# Designing a minibinder for an ArsR/SmtB transcription factor

How do you grip a surface made largely of arginines and small polar side chains? Arginine offers a positive charge to pair with, but also a flat head and a long stem to lie against. This is the problem at a mostly helical site on a metalloregulator ArsR/SmtB family transcription factor from Pelagibacterium.

Target sequence: MIRKTLMLSGTQLNSLAEVFRLLGDPNRLRIVMYCMDDPKSVGNIAEKLGLSQTLVSQHLRLLRGARIVVGKRQAKNVFYSVADDHVGGMIVDMVTRVKEGALLVDDVKIRVRPI

Starting binder, 70 residues: SKAELEKKIHSLFAIQDKLMDQVEALEKLVDNTSSEELKESYEKQIAAIKKTIGELDVIVSELIAIMESQ

Modelled complex:
Amino acid sequence: MIRKTLMLSGTQLNSLAEVFRLLGDPNRLRIVMYCMDDPKSVGNIAEKLGLSQTLVSQHLRLLRGARIVVGKRQAKNVFYSVADDHVGGMIVDMVTRVKEGALLVDDVKIRVRPI
Amino acid sequence: SKAELEKKIHSLFAIQDKLMDQVEALEKLVDNTSSEELKESYEKQIAAIKKTIGELDVIVSELIAIMESQ
């Protein structure tokens, strides 16, 4: 049974699933996280992450299409930031969870949390 | 060649950008109209354009994979 606050239309559910699918790629996740502090250009992202500008440009188009990021033109560049506080807050929460020892392994046989 | 692939990829990016701009404009019309009939029409147009963008995404991904394997 799904709580009333979690009930979605089919279209809404598909949109939500797409956000998770896109963020499930490590490079797209790194791009979004790098854009959280302040707006970044394609050049900034490519240099910081060691990725080609073409690959970064494709990732940003996917993220924009799912409304995970927004682009704003400033002079000759477009600068990208996280679309809203909901996306940003979700990422911060999951990062916090990872840092607080929800990590399962330094080794397959040893969990970080009981240490 | 890598240069030819990159030029092709960027031409597809330009088409996608135009389509995304159209989606954004239609989304503003949805937000600013009270007619449910017009909203439904705009939403159908948005869905069709998003499908085209998705098809272009597949092509671009394939071209990037080829270009970066060289």

The binder's first helix faces the target's Arg61, Arg64 and Arg67, while its second meets Leu55, Gln58 and Leu62. Both reach the target's Thr54. Each step changes the binder and is judged against the current lead, the best design so far. Every structure and effect on binding here comes from computation, not experiment.

## Step 1: D21P and E24K

Problem: Asp21 and Glu24 both form salt bridges with the target's Arg64. Where does this variant stand relative to the starting design?

Solution: Behind it in predicted binding, with no reliable pose. Proline can disrupt a helix and lysine may repel arginine, so either could be responsible.

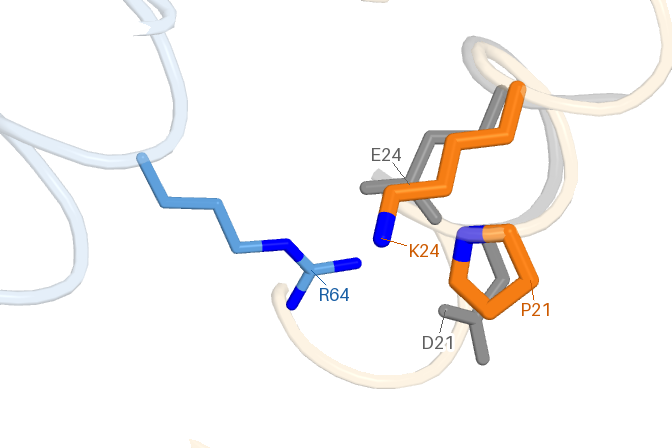
D21P and E24K near the target's Arg64, overlaid on the earlier pose, with old side chains gray, new ones orange and target residues blue. Throughout, dashed lines are the polar contacts of just the one model drawn; the text counts only contacts that most of the models share.

## Step 2: D21N

Problem: Asp21 pairs with the target's Arg64. Should we expect its neutral amide counterpart to leave binding intact?

Solution: Yes, predicted binding holds about level, and the lead stays. Asn21 hydrogen-bonds to that arginine, suggesting the charge here is dispensable.

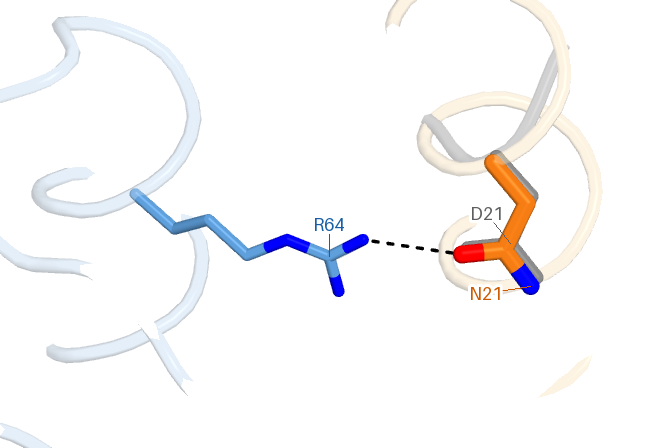
D21N beside the target's Arg64.

## Step 3: E24F

Problem: Glu24 makes a salt bridge with the target's Arg64. With phenylalanine instead, would binding get stronger?

Solution: Yes, in the prediction, and E24F enters the current lead. Phe24 rests against the target's Arg64 and Arg67, and the binder's Met20 now reaches the target's Gly65. A flat ring against arginines plausibly outweighs an exposed salt bridge.

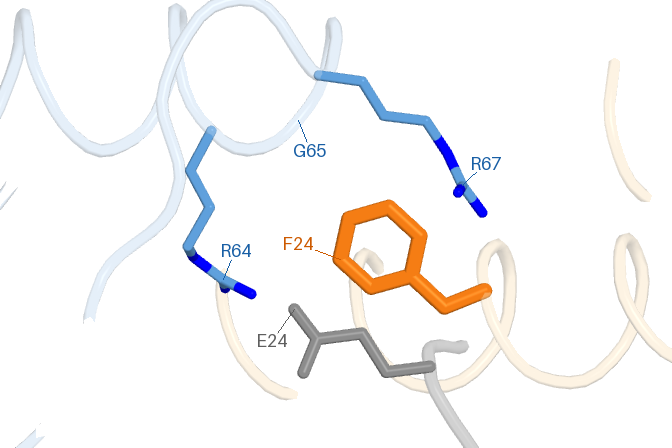
E24F with the target's Arg64, Gly65 and Arg67.

## Step 4: I9L and S61Q

Problem: Ile9 lies against the target's Thr54, and Ser61 now only grazes its Gln58. Do these replacements make the binder stick better?

Solution: No, predicted binding worsens. Leu9 scarcely reaches Thr54, and the binder's Gln61 meets the target's His59. Contacts shift elsewhere too, and Asp17 loses its salt bridge to the target's Arg64. The two effects cannot be separated here.

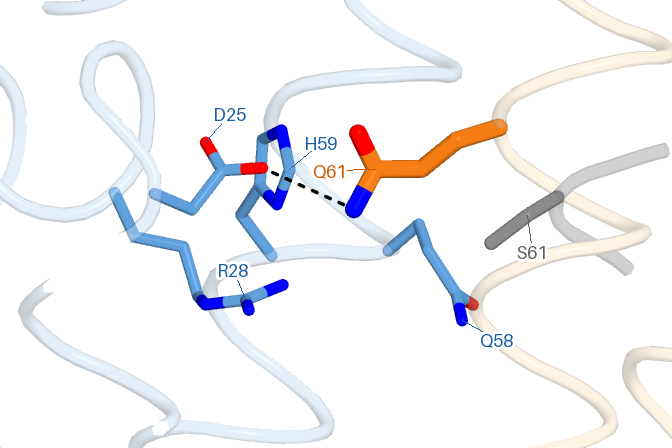
S61Q with the target's Asp25, Arg28, Gln58 and His59.

## Step 5: I9L

Problem: Ile9 contacts the target's Thr54. Does leucine alone give the target a stronger partner?

Solution: No, a weaker one is predicted, and its pose is uncertain. The two side chains are isomers, so the position of the branch probably matters.

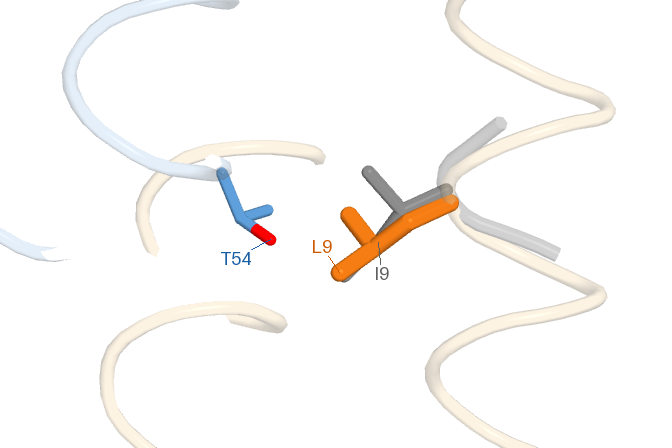
I9L beside the target's Thr54.

## Step 6: E27F

Problem: Glu27 forms a salt bridge with the target's Arg67. Where does phenylalanine here stand against the current lead?

Solution: Far behind in predicted binding, with no dependable pose. This position apparently needs the charge pairing that a ring cannot supply.

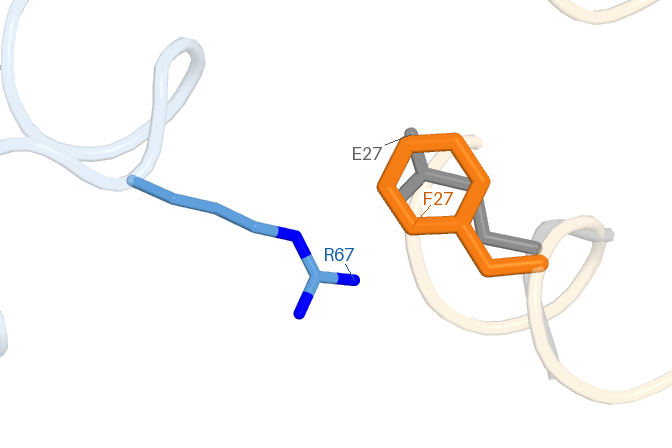
E27F near the target's Arg67, overlaid on the earlier pose.

## Step 7: M67V

Problem: Met67 leans on the target's Thr54. Should a shorter side chain change binding?

Solution: Predicted binding is essentially intact, and the lead stays. Val67 makes no lasting target contact, so methionine's contribution seems small.

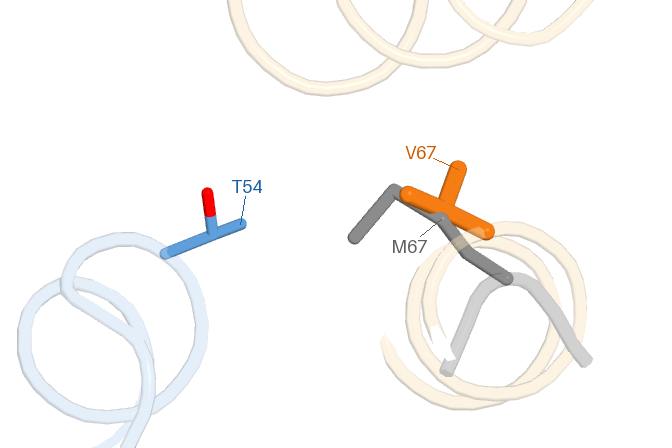
M67V near the target's Thr54.

## Step 8: D57S

Problem: Asp57 hydrogen-bonds to the target's Gln58 and sits against its Leu62. Would serine strengthen binding?

Solution: Yes, the model favors it, and D57S is carried forward. The binder's Ser57 only brushes those residues, so contacts do not explain the gain. Perhaps removing a charge beside a leucine lowers the cost of shedding water.

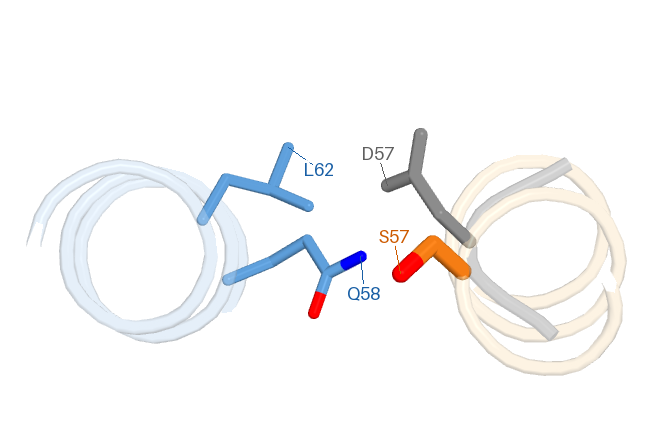
D57S with the target's Gln58 and Leu62.

## Step 9: M67K

Problem: Met67 touches the target's Thr54. Does lysine make the binder stick better?

Solution: No, predicted binding stays roughly where it was, and methionine remains. Lys67 and the binder's Glu6 hydrogen-bond to Thr54, and the binder's Glu43 reaches the target's Thr11. Extra contacts need not bring a gain.

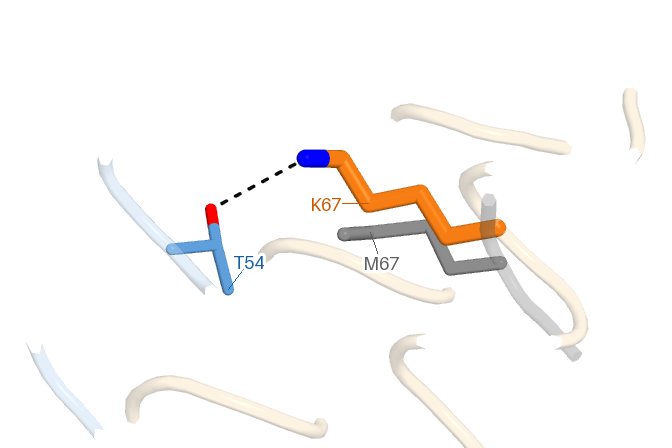
M67K beside the target's Thr54.

## Step 10: F13M and Q16P

Problem: Phe13 covers the target's Thr54, Ser57, Gln58 and Arg61, while Gln16 skims the last two. Does this pair give the target a stronger partner?

Solution: No, a far weaker one by prediction, with no trustworthy pose. Losing the ring, putting proline inside a helix, or both could explain it.

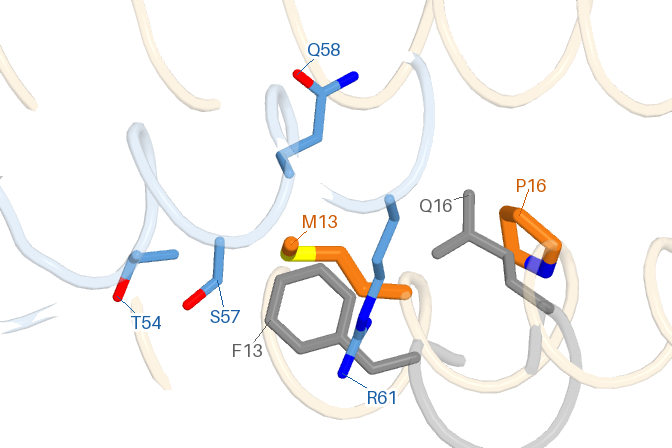
F13M and Q16P with the target's Thr54, Ser57, Gln58 and Arg61.

## Step 11: F24M

Problem: Phe24 lies on the target's Arg64 and Arg67. Where does methionine stand against the current lead?

Solution: Behind it in modelled binding. Met24 keeps no stable contact with the target, suggesting that a flexible nonpolar chain cannot replace the flat ring.

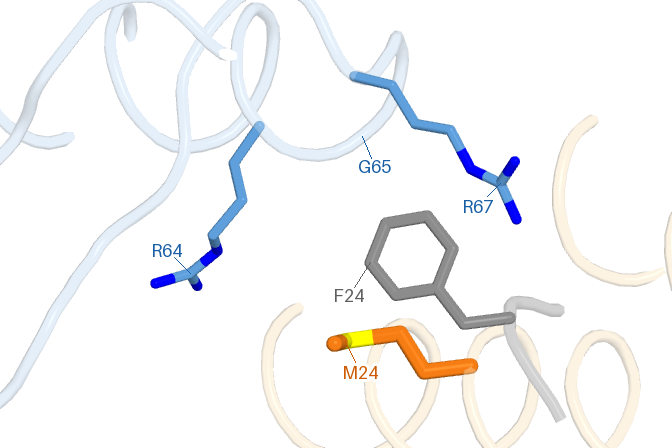
F24M with the target's Arg64, Gly65 and Arg67.

## Step 12: F24Y and V60N

Problem: Phe24 contacts the target's Arg64 and Arg67, and Val60 its Gln58. Should more polar side chains leave binding intact?

Solution: No, predicted binding changes for the worse. Tyr24 only grazes the target's Arg64 and Gly65, and Asn60 hardly meets Gln58. Looser packing at either position may be the cause.

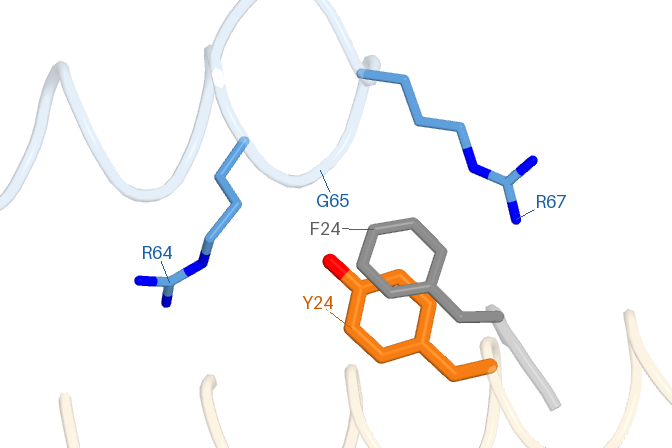
F24Y with the target's Arg64, Gly65 and Arg67.

## Step 13: M20L and E37K

Problem: Met20 rests on the target's Arg61, Arg64 and Gly65, while Glu37 has no persistent target contact. With both replaced, would binding get stronger?

Solution: Yes, by prediction, and both join the current lead. Leu20 touches those residues only lightly, Lys37 stays clear, and the binder's Gln16 settles against Arg61. Leucine may leave its neighbor room, but neither replacement can be credited alone.

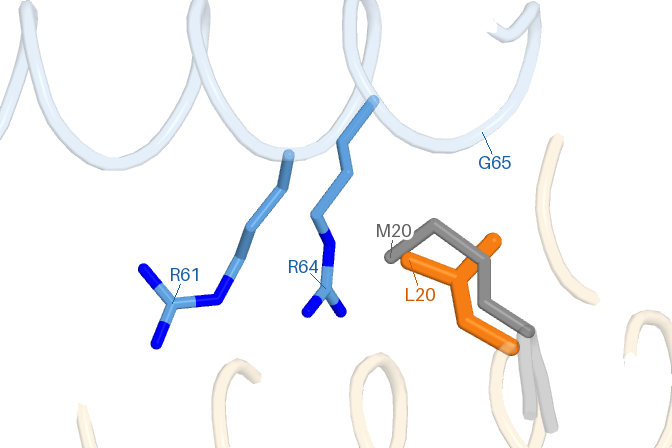
M20L with the target's Arg61, Arg64 and Gly65.

## Step 14: F13M

Problem: Phe13 spans the target's Thr54, Ser57, Gln58 and Arg61. Does methionine alone make the binder stick better?

Solution: No, predicted binding is much worse. Met13 keeps the other contacts but misses Ser57, and Leu20 gains contact with the target's Arg61. A thin chain probably fills this patch less well than a ring.

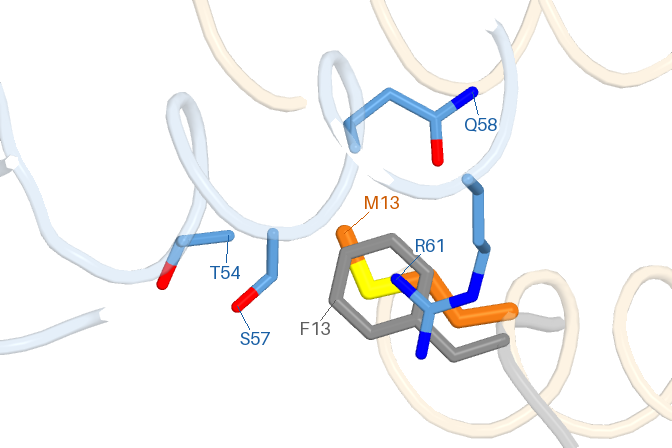
F13M with the target's Thr54, Ser57, Gln58 and Arg61.

## Step 15: Q16F and V60R

Problem: Gln16 hydrogen-bonds to the target's Gln58 and lies against its Arg61. Val60 also contacts Gln58. Do these larger residues give the target a stronger partner?

Solution: No, a much weaker one is predicted, and no pose is convincing. Crowding, a lost hydrogen bond or added positive charge near the target's arginines could each contribute.

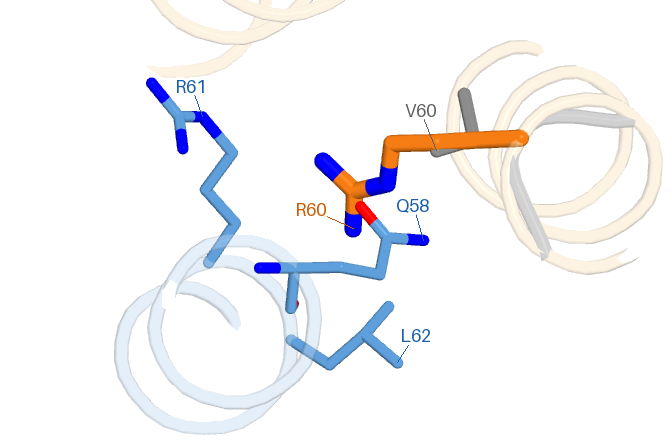
V60R near the target's Gln58, Arg61 and Leu62, overlaid on the earlier pose.

## Step 16: F13Y

Problem: Phe13 sits on the target's Thr54, Ser57, Gln58 and Arg61. Where does an added hydroxyl leave the design?

Solution: Far behind the current lead in predicted binding. Yet Tyr13 keeps those contacts and hydrogen-bonds to the backbone of Thr54 and Gln58, while Ile9 regains Thr54. The contacts do not explain the loss, though burying a hydroxyl may be costly.

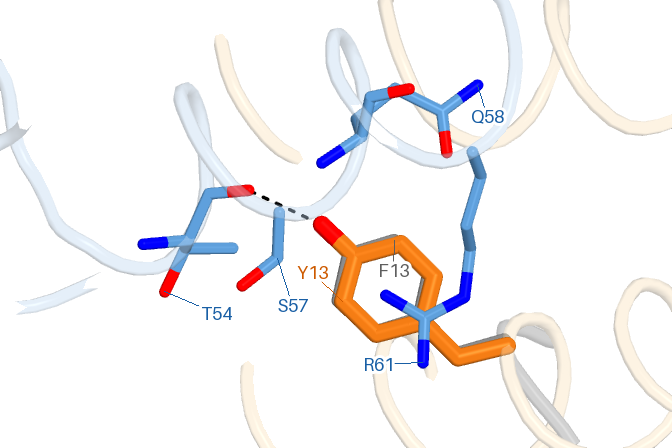
F13Y with the target's Thr54, Ser57, Gln58 and Arg61.

## Step 17: D17E and E68M

Problem: Asp17 forms salt bridges with the target's Arg61 and Arg64, and Glu68 hydrogen-bonds to Ser52 in a target loop. Should we expect binding to change?

Solution: Yes, the prediction is far worse, and the pose is unresolved. Glutamate may overreach the arginines, and methionine is a poor hydrogen-bond partner. Their shares are unknown.

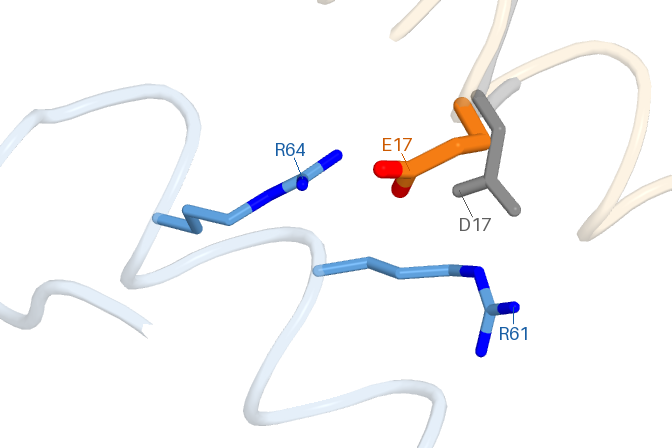
D17E near the target's Arg61 and Arg64, overlaid on the earlier pose.

## Step 18: F13L

Problem: Phe13 packs against the target's Thr54, Ser57, Gln58 and Arg61. With leucine, would binding get stronger?

Solution: No, it is predicted to weaken sharply, with no secure pose. Taken with methionine and tyrosine, this suggests a need for a ring that is wholly nonpolar.

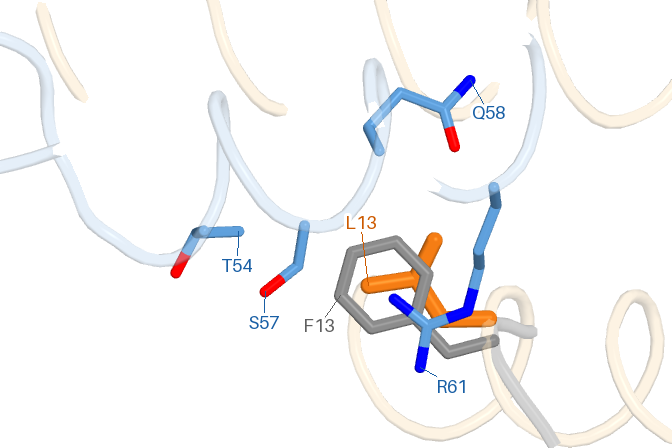
F13L with the target's Thr54, Ser57, Gln58 and Arg61.

## Step 19: E43R and S57N

Problem: The binder's Glu43 grazes the target's Thr11, and the binder's Ser57 brushes the target's Gln58 and Leu62. Does this pair make the binder stick better?

Solution: Yes, predicted binding improves, and both are kept. Arg43 has no regular target contact, while Asn57 lies against Leu62 and makes a backbone hydrogen bond with Gln58. The binder's Ser61 also bonds to Gln58, and Leu20 and Asp21 engage the target's Arg64. Asparagine may offer aspartate's reach without its charge, though its effect is not isolated.

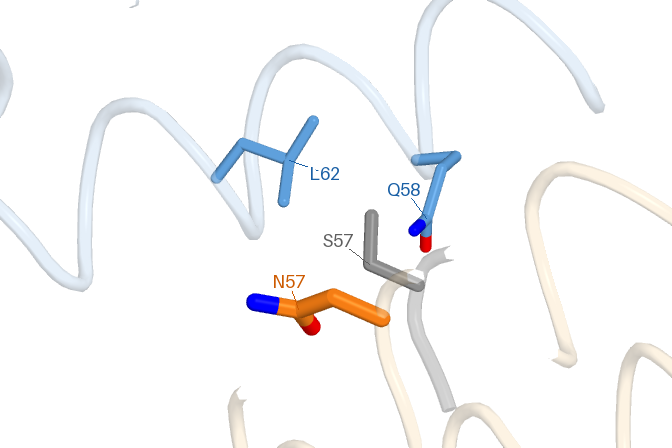
S57N with the target's Gln58 and Leu62.

## What this target wants

The best design carries M20L, E24F, E37K, E43R and D57N. Its predicted binding is far better than the starting design's, and its interface is modelled with confidence.

Final sequence: SKAELEKKIHSLFAIQDKLLDQVFALEKLVDNTSSEKLKESYRKQIAAIKKTIGELNVIVSELIAIMESQ

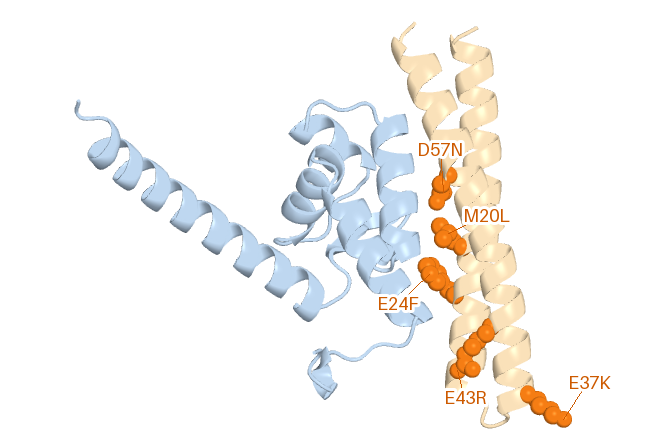
The final complex, with the target pale blue, the binder pale orange and side chains that differ from the start as orange spheres.

On the binder's first helix, the predictions favor phenylalanine at 13, over the target's Thr54, Ser57, Gln58 and Arg61, and at 24, against its Arg64 and Arg67. They favor keeping Glu27 paired with Arg67, and isoleucine over leucine at 9. The binder's Gln16, Asp17 and Leu20 also line this face, though none is tested alone. Position 21 accepts an acid or an amide.

On the second helix, they favor a small, neutral polar residue at 57, beside the target's Leu62. The binder's Val60, Ser61 and Ile64 surround the target's Gln58, and Glu68 holds its Ser52, with their individual contributions unsettled. Binder position 67 is tolerant.

The predictions argue against methionine, leucine or tyrosine at 13, methionine at 24 and phenylalanine at 27. Helical prolines and positive charges facing the arginines are also suspect, although they appear only in paired replacements.